Biochemist: The binder covers a stretch of strands and neighbouring loops on a PPPDE domain-containing protein from Polyporales.

The target is: MANVGVYTLQVTQSWRGKDAYGNIFPLHWALTIRTSGSDARPIGKIYNAAGNIDTFFYETLSDAPLTNSNWRGDLKVGNIPADALPAMERILEGEVPVVRNNYNWNCQNWVWSALRRLRQKGFNISPTTWDSLVSDMNSLLDAWESGDI

The starting minibinder, 92 residues long, is: MSEAERRAEELVEEFARRSREGNFRRLAIEMFKELRRAMEALGVRSSREKAEAYRLAFFLLLEKFPDRVGILTDVPLDELVFRYYEWKRARQ

This is the structural model for those sequences.
Amino acid sequence: MANVGVYTLQVTQSWRGKDAYGNIFPLHWALTIRTSGSDARPIGKIYNAAGNIDTFFYETLSDAPLTNSNWRGDLKVGNIPADALPAMERILEGEVPVVRNNYNWNCQNWVWSALRRLRQKGFNISPTTWDSLVSDMNSLLDAWESGDI
Amino acid sequence: MSEAERRAEELVEEFARRSREGNFRRLAIEMFKELRRAMEALGVRSSREKAEAYRLAFFLLLEKFPDRVGILTDVPLDELVFRYYEWKRARQ
């Protein structure tokens, strides 16, 4: 029997363009869970720090498309039992800080802190380091650019 | 509509009047600081309620200043537009 009622937790990244010097802006990261749709058009939940250095706030969406023209890959990072989803959402809302006015902090740091907090709280989150996570996300960007995804 | 959302709407309207010929980014940052202070004064503790007020402010800014709101968010503009239409649909 398939594991009905277990969601895959992913980190999804979105292209933001390049600065005036041609350097790629750090991609926007979010935690996502597919809840419906198809492989071609996945639909689900998005959890992220929205805004920017001046305005960051915690934002969540339900029933949102998980891919679009800016999509640059998903990384599977854990499995969440459906009945634990409300507890996970309470943790993301209340126990993962959103920082403003800190040039060393952005949405990627929010995702990193969220994953660490969830793992600390006993959720089935793949162990990783920051460097490994960044490397995996960069590999997904490379795969997208080459047409592999 | 919550008190935080009502304040967000009021602050965006005041901002819109002030920003027609002023520094858009500076005034918008001041508006968001005022919104945070207002939510503290109202005793808002819920992250969900705070988030809805911020979302309302961003969506009103998107409606009033679609070509300028992007400087206030790292979320790509087309994703912000999509989030706006999902928010409108959910509130019908």
């Amino acid at each position: 029997m398939a594991n009905v009622g277990v969601y895959t937790l992913q980190v999804t990244q979105s292209w933001r363009g390049k600065d005036a010097y041609g350097n790629i802006f750090p991609l926007h990261w979010a935690l996502t869970i597919r809840t419906s749709g198809s492989d071609a058009r996945p639909i689900g939940k998005i959890y992220n720090a929205a805004g920017n250095i001046d305005t960051f706030f915690y934002e969540t969406l339900s029933d949102a498309p998980l891919t679009n023209s800016n999509w640059r890959g998903d990384l599977k990072v854990g499995n969440i039992p459906a009945d634990a989803l409300p507890a996970m959402e309470r943790i993301l809302e209340g126990e993962v800080p959103v920082v403003r006015n800190n040039y060393n902090w952005n949405c990627q740091n929010w995702v990193w802190s969220a994953l660490r907090r969830l793992r600390q709280k006993g959720f089935n989150i793949s162990p990783t380091t920051w460097d490994s996570l960044v490397s995996d996300m960069n590999s997904l960007l490379d795969a997208w650019e080459s047409g592999d995804i | 509509m919550s008190e935080a959302e009502r304040r967000a709407e009021e602050l965006v309207e005041e901002f819109a009047r002030r920003s027609r010929e002023g520094n858009f980014r500076r005034l918008a940052i001041e508006m968001f600081k005022e919104l945070r202070r207002a939510m503290e004064a109202l005793g808002v503790r819920s992250s969900r309620e705070k988030a809805e007020a911020y979302r309302l402010a961003f969506f009103l800014l998107l409606e009033k200043f679609p070509d300028r709101v992007g400087i206030l968010t790292d979320v790509p503009l087309d994703e912000l537009v999509f989030r706006y239409y999902e928010w409108k649909r959910a509130r019908q």

Structural biologist: That surface offers an aromatic ring, F57, among acidic D54, E59 and E93 and basic R16 and R100. All the structures and binding effects we discuss are computed, not measured.

Biochemist: The first step makes two binder mutations, I29R and S47E. What happens?

Structural biologist: I29 rests against target D54, and S47 hydrogen-bonds to target E93. Replacing them brings a large predicted gain, making this the working design. R29 forms a salt bridge with D54, while E47 lies against target P97. The new charge pair plausibly helps, though neither mutation is tested alone.

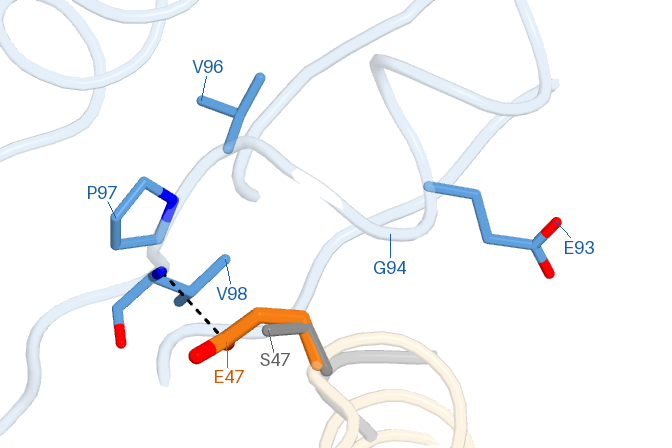
S47E near target E93 and P97, with the old side chain overlaid in gray, the new one in orange and target residues in blue. Dashes in these pictures mark polar contacts in a single prediction; only those that persist from model to model count as bonds in the text.

Biochemist: What about adding K33R, R55Q and T73L?

Structural biologist: K33 grazes target N101, R55 contacts target F57 and pairs with E59, and T73 hydrogen-bonds to the target backbone at G51. The result is a predicted gain, and all three carry forward. R33 bridges to target D54, Q55 keeps F57 and hydrogen-bonds to E59, and L73 makes only glancing contact. One mutation's benefit could mask another's cost.

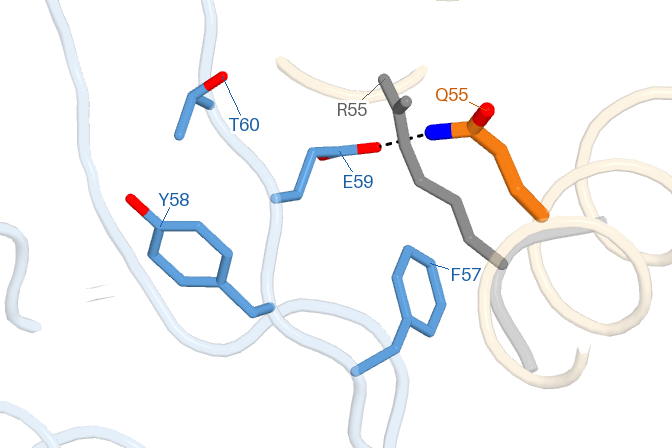
R55Q beside target F57 and E59.

Biochemist: And reversing one of those, with Q55R?

Structural biologist: Giving up glutamine's hydrogen bond to target E59 yields a predicted gain, so this becomes the working design. Arginine restores the salt bridge while still lying against target F57. This isolated mutation suggests that a positive charge suits E59 better than a neutral partner does.

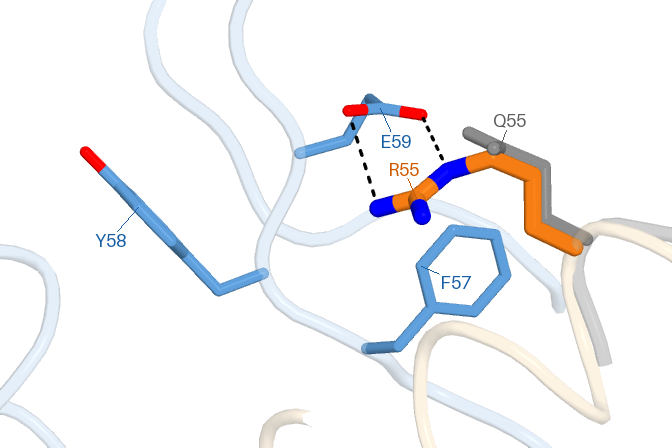
Q55R beside target F57 and E59.

Biochemist: How do Y54Q, D74K and D78L fare?

Structural biologist: Y54 touches target T55, F57 and R100. D74, in the binder's loop, pairs with target R16 and makes backbone hydrogen bonds to H28 and G51. D78 hydrogen-bonds to target N68. The predicted loss is large, and the binder cannot be placed reliably. Lysine may repel R16, but removing the tyrosine ring could also matter.

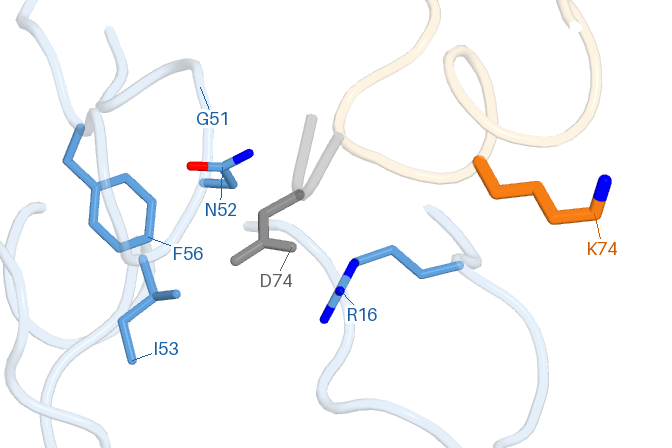
D74K overlaid on the earlier pose, near target R16 and N52.

Biochemist: What does E79Q do alone?

Structural biologist: E79, on the binder's fourth helix, hydrogen-bonds to target N48 and touches L61. Predicted binding is essentially unchanged, and the working design keeps glutamate. Glutamine makes both contacts too, so the charge seems dispensable.

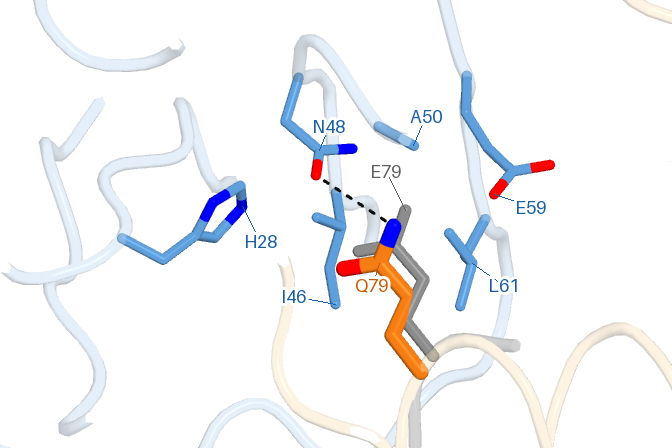
E79Q near target N48 and L61.

Biochemist: Suppose A51K, R55Q and D74S come together?

Structural biologist: A51 and R55 sit against target F57, while R55 and D74 bridge to target E59 and R16. This step gives a large predicted loss, with no dependable pose. Two salt bridges lose their charged binder partners, and lysine may crowd the space where alanine fits.

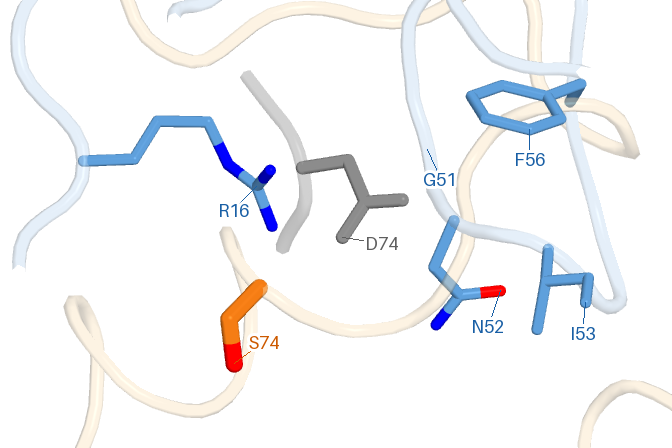
D74S overlaid on the earlier pose, near target R16 and G51.

Biochemist: And R36Q, R48E and E79Y?

Structural biologist: R36 only brushes target N101, R48 pairs with target E93, and E79 meets target N48 and L61. A large predicted loss follows, and the new contacts are uncertain. Glutamate might repel E93, or tyrosine might be too bulky where glutamine is tolerated.

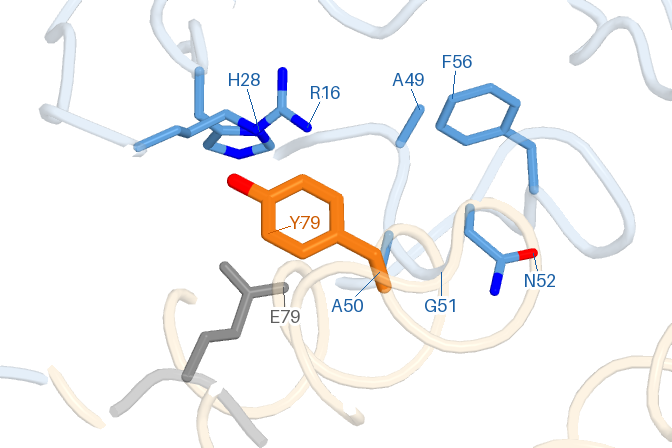
E79Y overlaid on the earlier pose, near target H28 and A50.

Biochemist: What comes of R55D with D74N?

Structural biologist: The original residues supply the bridges to target E59 and R16. Changing both causes a large predicted loss and leaves the binder's placement unresolved. Presumably aspartate repels E59, while asparagine keeps D74's shape without the charge that attracts R16.

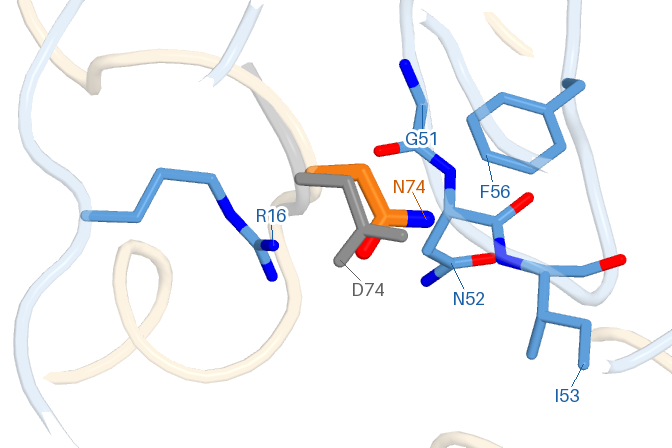
D74N overlaid on the earlier pose, near target R16 and F56.

Biochemist: Does Y85E matter?

Structural biologist: Y85, on the binder's fourth helix, has no consistent target contact. The prediction stays about level, and the mutation is not kept. Glutamate finds no steady partner either, which probably explains the indifference.

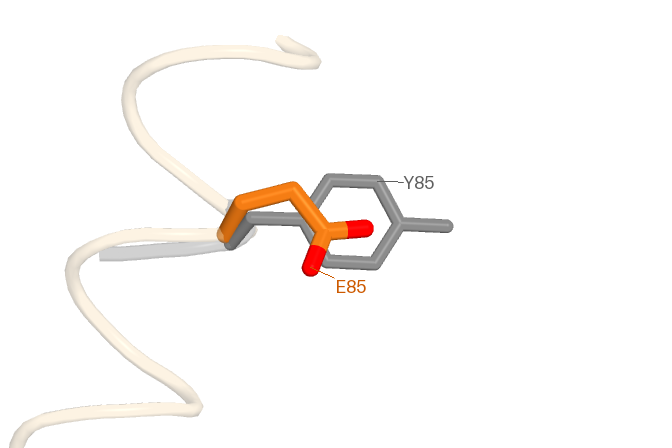
Y85E, with no target residue close enough to draw.

Biochemist: How about R29H, R33K and V75L?

Structural biologist: In the working design, R29 bridges to target D54, R33 now just skims it, and V75 touches target H28 and A50. There is no appreciable predicted change, so that design stands. H29 hydrogen-bonds to D54, K33 has no stable contact, and L75 also reaches target G51. These contacts may compensate for the missing bridge.

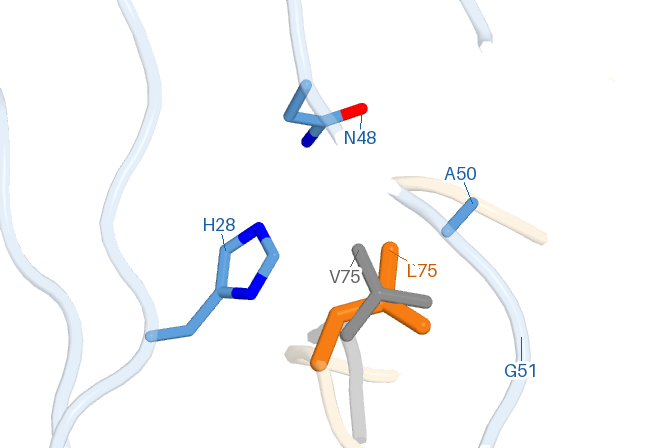
V75L near target H28, A50 and G51.

Biochemist: What follows from L73I, D78N and R83E?

Structural biologist: L73 lightly touches target R16 and G51, D78 hydrogen-bonds to target N68, and R83 pairs with target E59. Together the mutations produce a large predicted loss. I73 behaves much like leucine, N78 loses the hydrogen bond, and E83 puts a negative charge beside E59. That repulsion is a likely contributor.

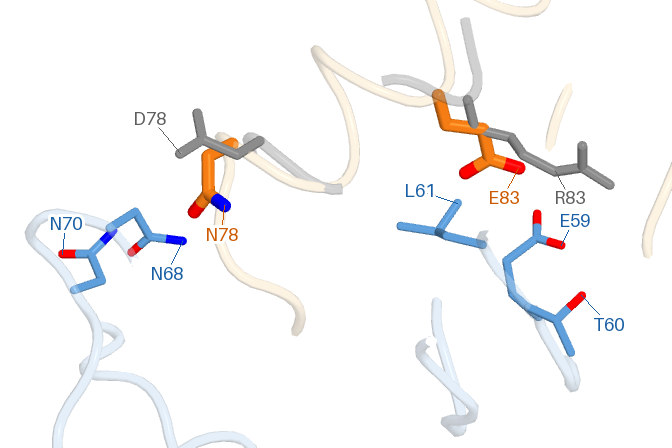
R83E and D78N near target E59, L61 and N68.

Biochemist: And E47D with R55Q?

Structural biologist: E47 by now pairs with target R100, as R55 does with target E59. Here the predicted loss is large. The shorter D47 has no steady contact, and Q55 offers E59 only a hydrogen bond. Glutamine already compares poorly with arginine there, and shortening the acid probably adds to the cost.

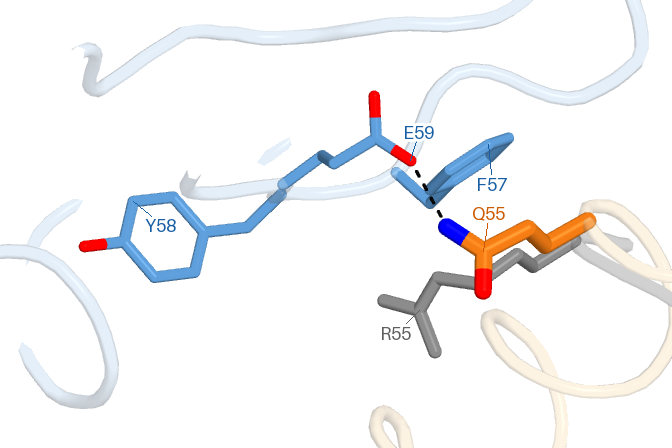
R55Q near target F57, Y58 and E59.

Biochemist: What if the step is R36Q, Y54D and L73A?

Structural biologist: R36 and L73 hardly reach the target, whereas Y54 lies against its T55, F57 and R100. The variant shows a large predicted loss. Its pose shifts, and the new aspartate touches F57 and bridges to R100, which binder E47 relinquishes. Q36 grazes R100, and A73 contacts target G51. A salt bridge apparently cannot replace the ring's broad contact, although Y54D is not isolated.

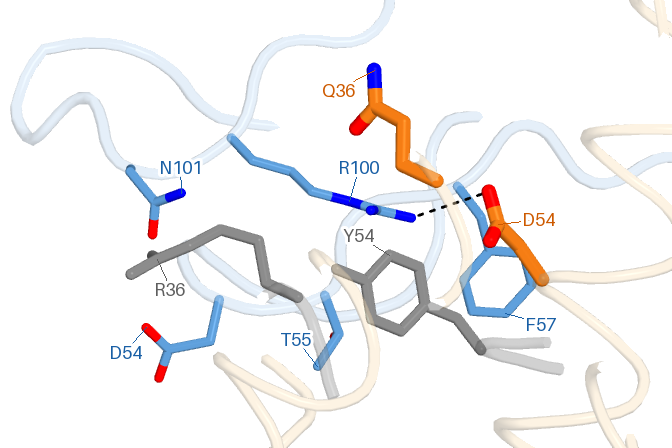
Y54D and R36Q near target T55, F57 and R100.

Biochemist: What about R55D by itself?

Structural biologist: R55 spans target F57 and E59, and this mutation alone brings a large predicted loss. No trustworthy pose emerges, but the order of arginine, then glutamine, then aspartate fits attraction to E59 giving way to repulsion.

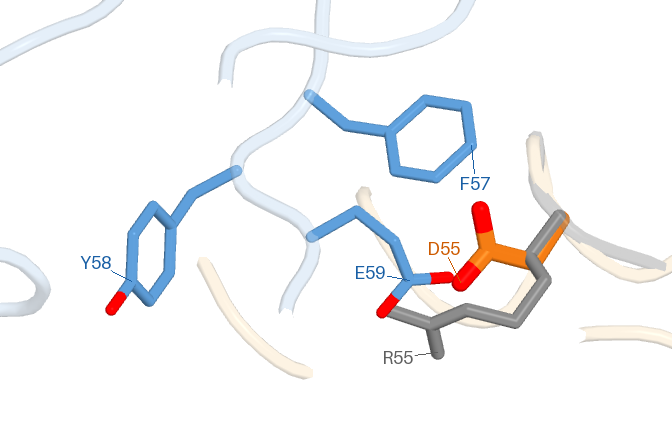
R55D overlaid on the earlier pose, near target F57 and E59.

Biochemist: And R29H, F32R and Y54D?

Structural biologist: R29 pairs with target D54, F32 covers target D54 and T55, and Y54 meets target T55, F57 and R100. The outcome is a large predicted loss, without a reliable pose. Since R29H is tolerated in another combination, removing both aromatic rings is the likelier cause.

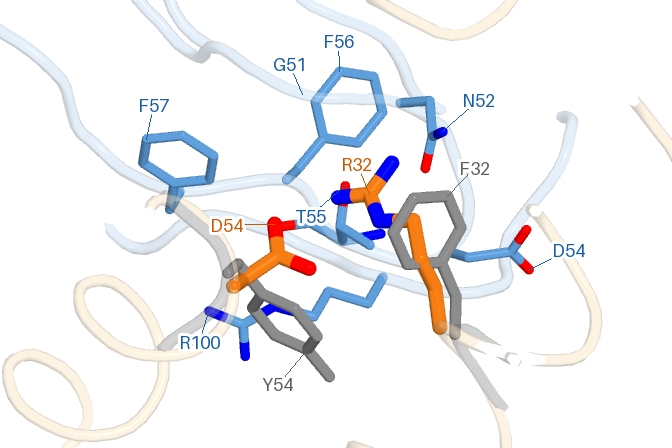
Y54D and F32R overlaid on the earlier pose, near target T55, F57 and R100.

Biochemist: Which design comes out best overall?

Structural biologist: The one from the third step, a large predicted gain over the start. It carries I29R, K33R, S47E and T73L, and its interface is modelled with confidence.

Its sequence is: MSEAERRAEELVEEFARRSREGNFRRLAREMFRELRRAMEALGVRSEREKAEAYRLAFFLLLEKFPDRVGILLDVPLDELVFRYYEWKRARQ

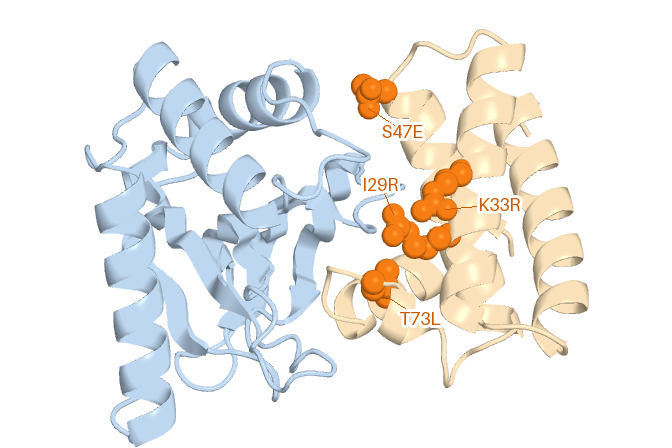
The final complex, with the target pale blue, the binder pale orange and side chains that differ from the start as orange spheres.

Biochemist: So what does this target want from a binder?

Structural biologist: The predictions favor complementary charges around an aromatic core. The clearest case is arginine at binder position 55, facing target E59. Combined mutations also support R83 beside that acid, R48 at target E93, D74 at target R16, E47 at target R100, and arginine or perhaps histidine at 29 for target D54. Binder F32, Y54 and F58, with the small A51, cover the target's T55 and F57 patch.

Binder position 79 accepts glutamine, and 85 accepts glutamate. The predictions argue against placing acids near target E59 and, less directly, against removing the negative charge at binder 74 or trading the aromatic rings at 32 and 54 for polar side chains.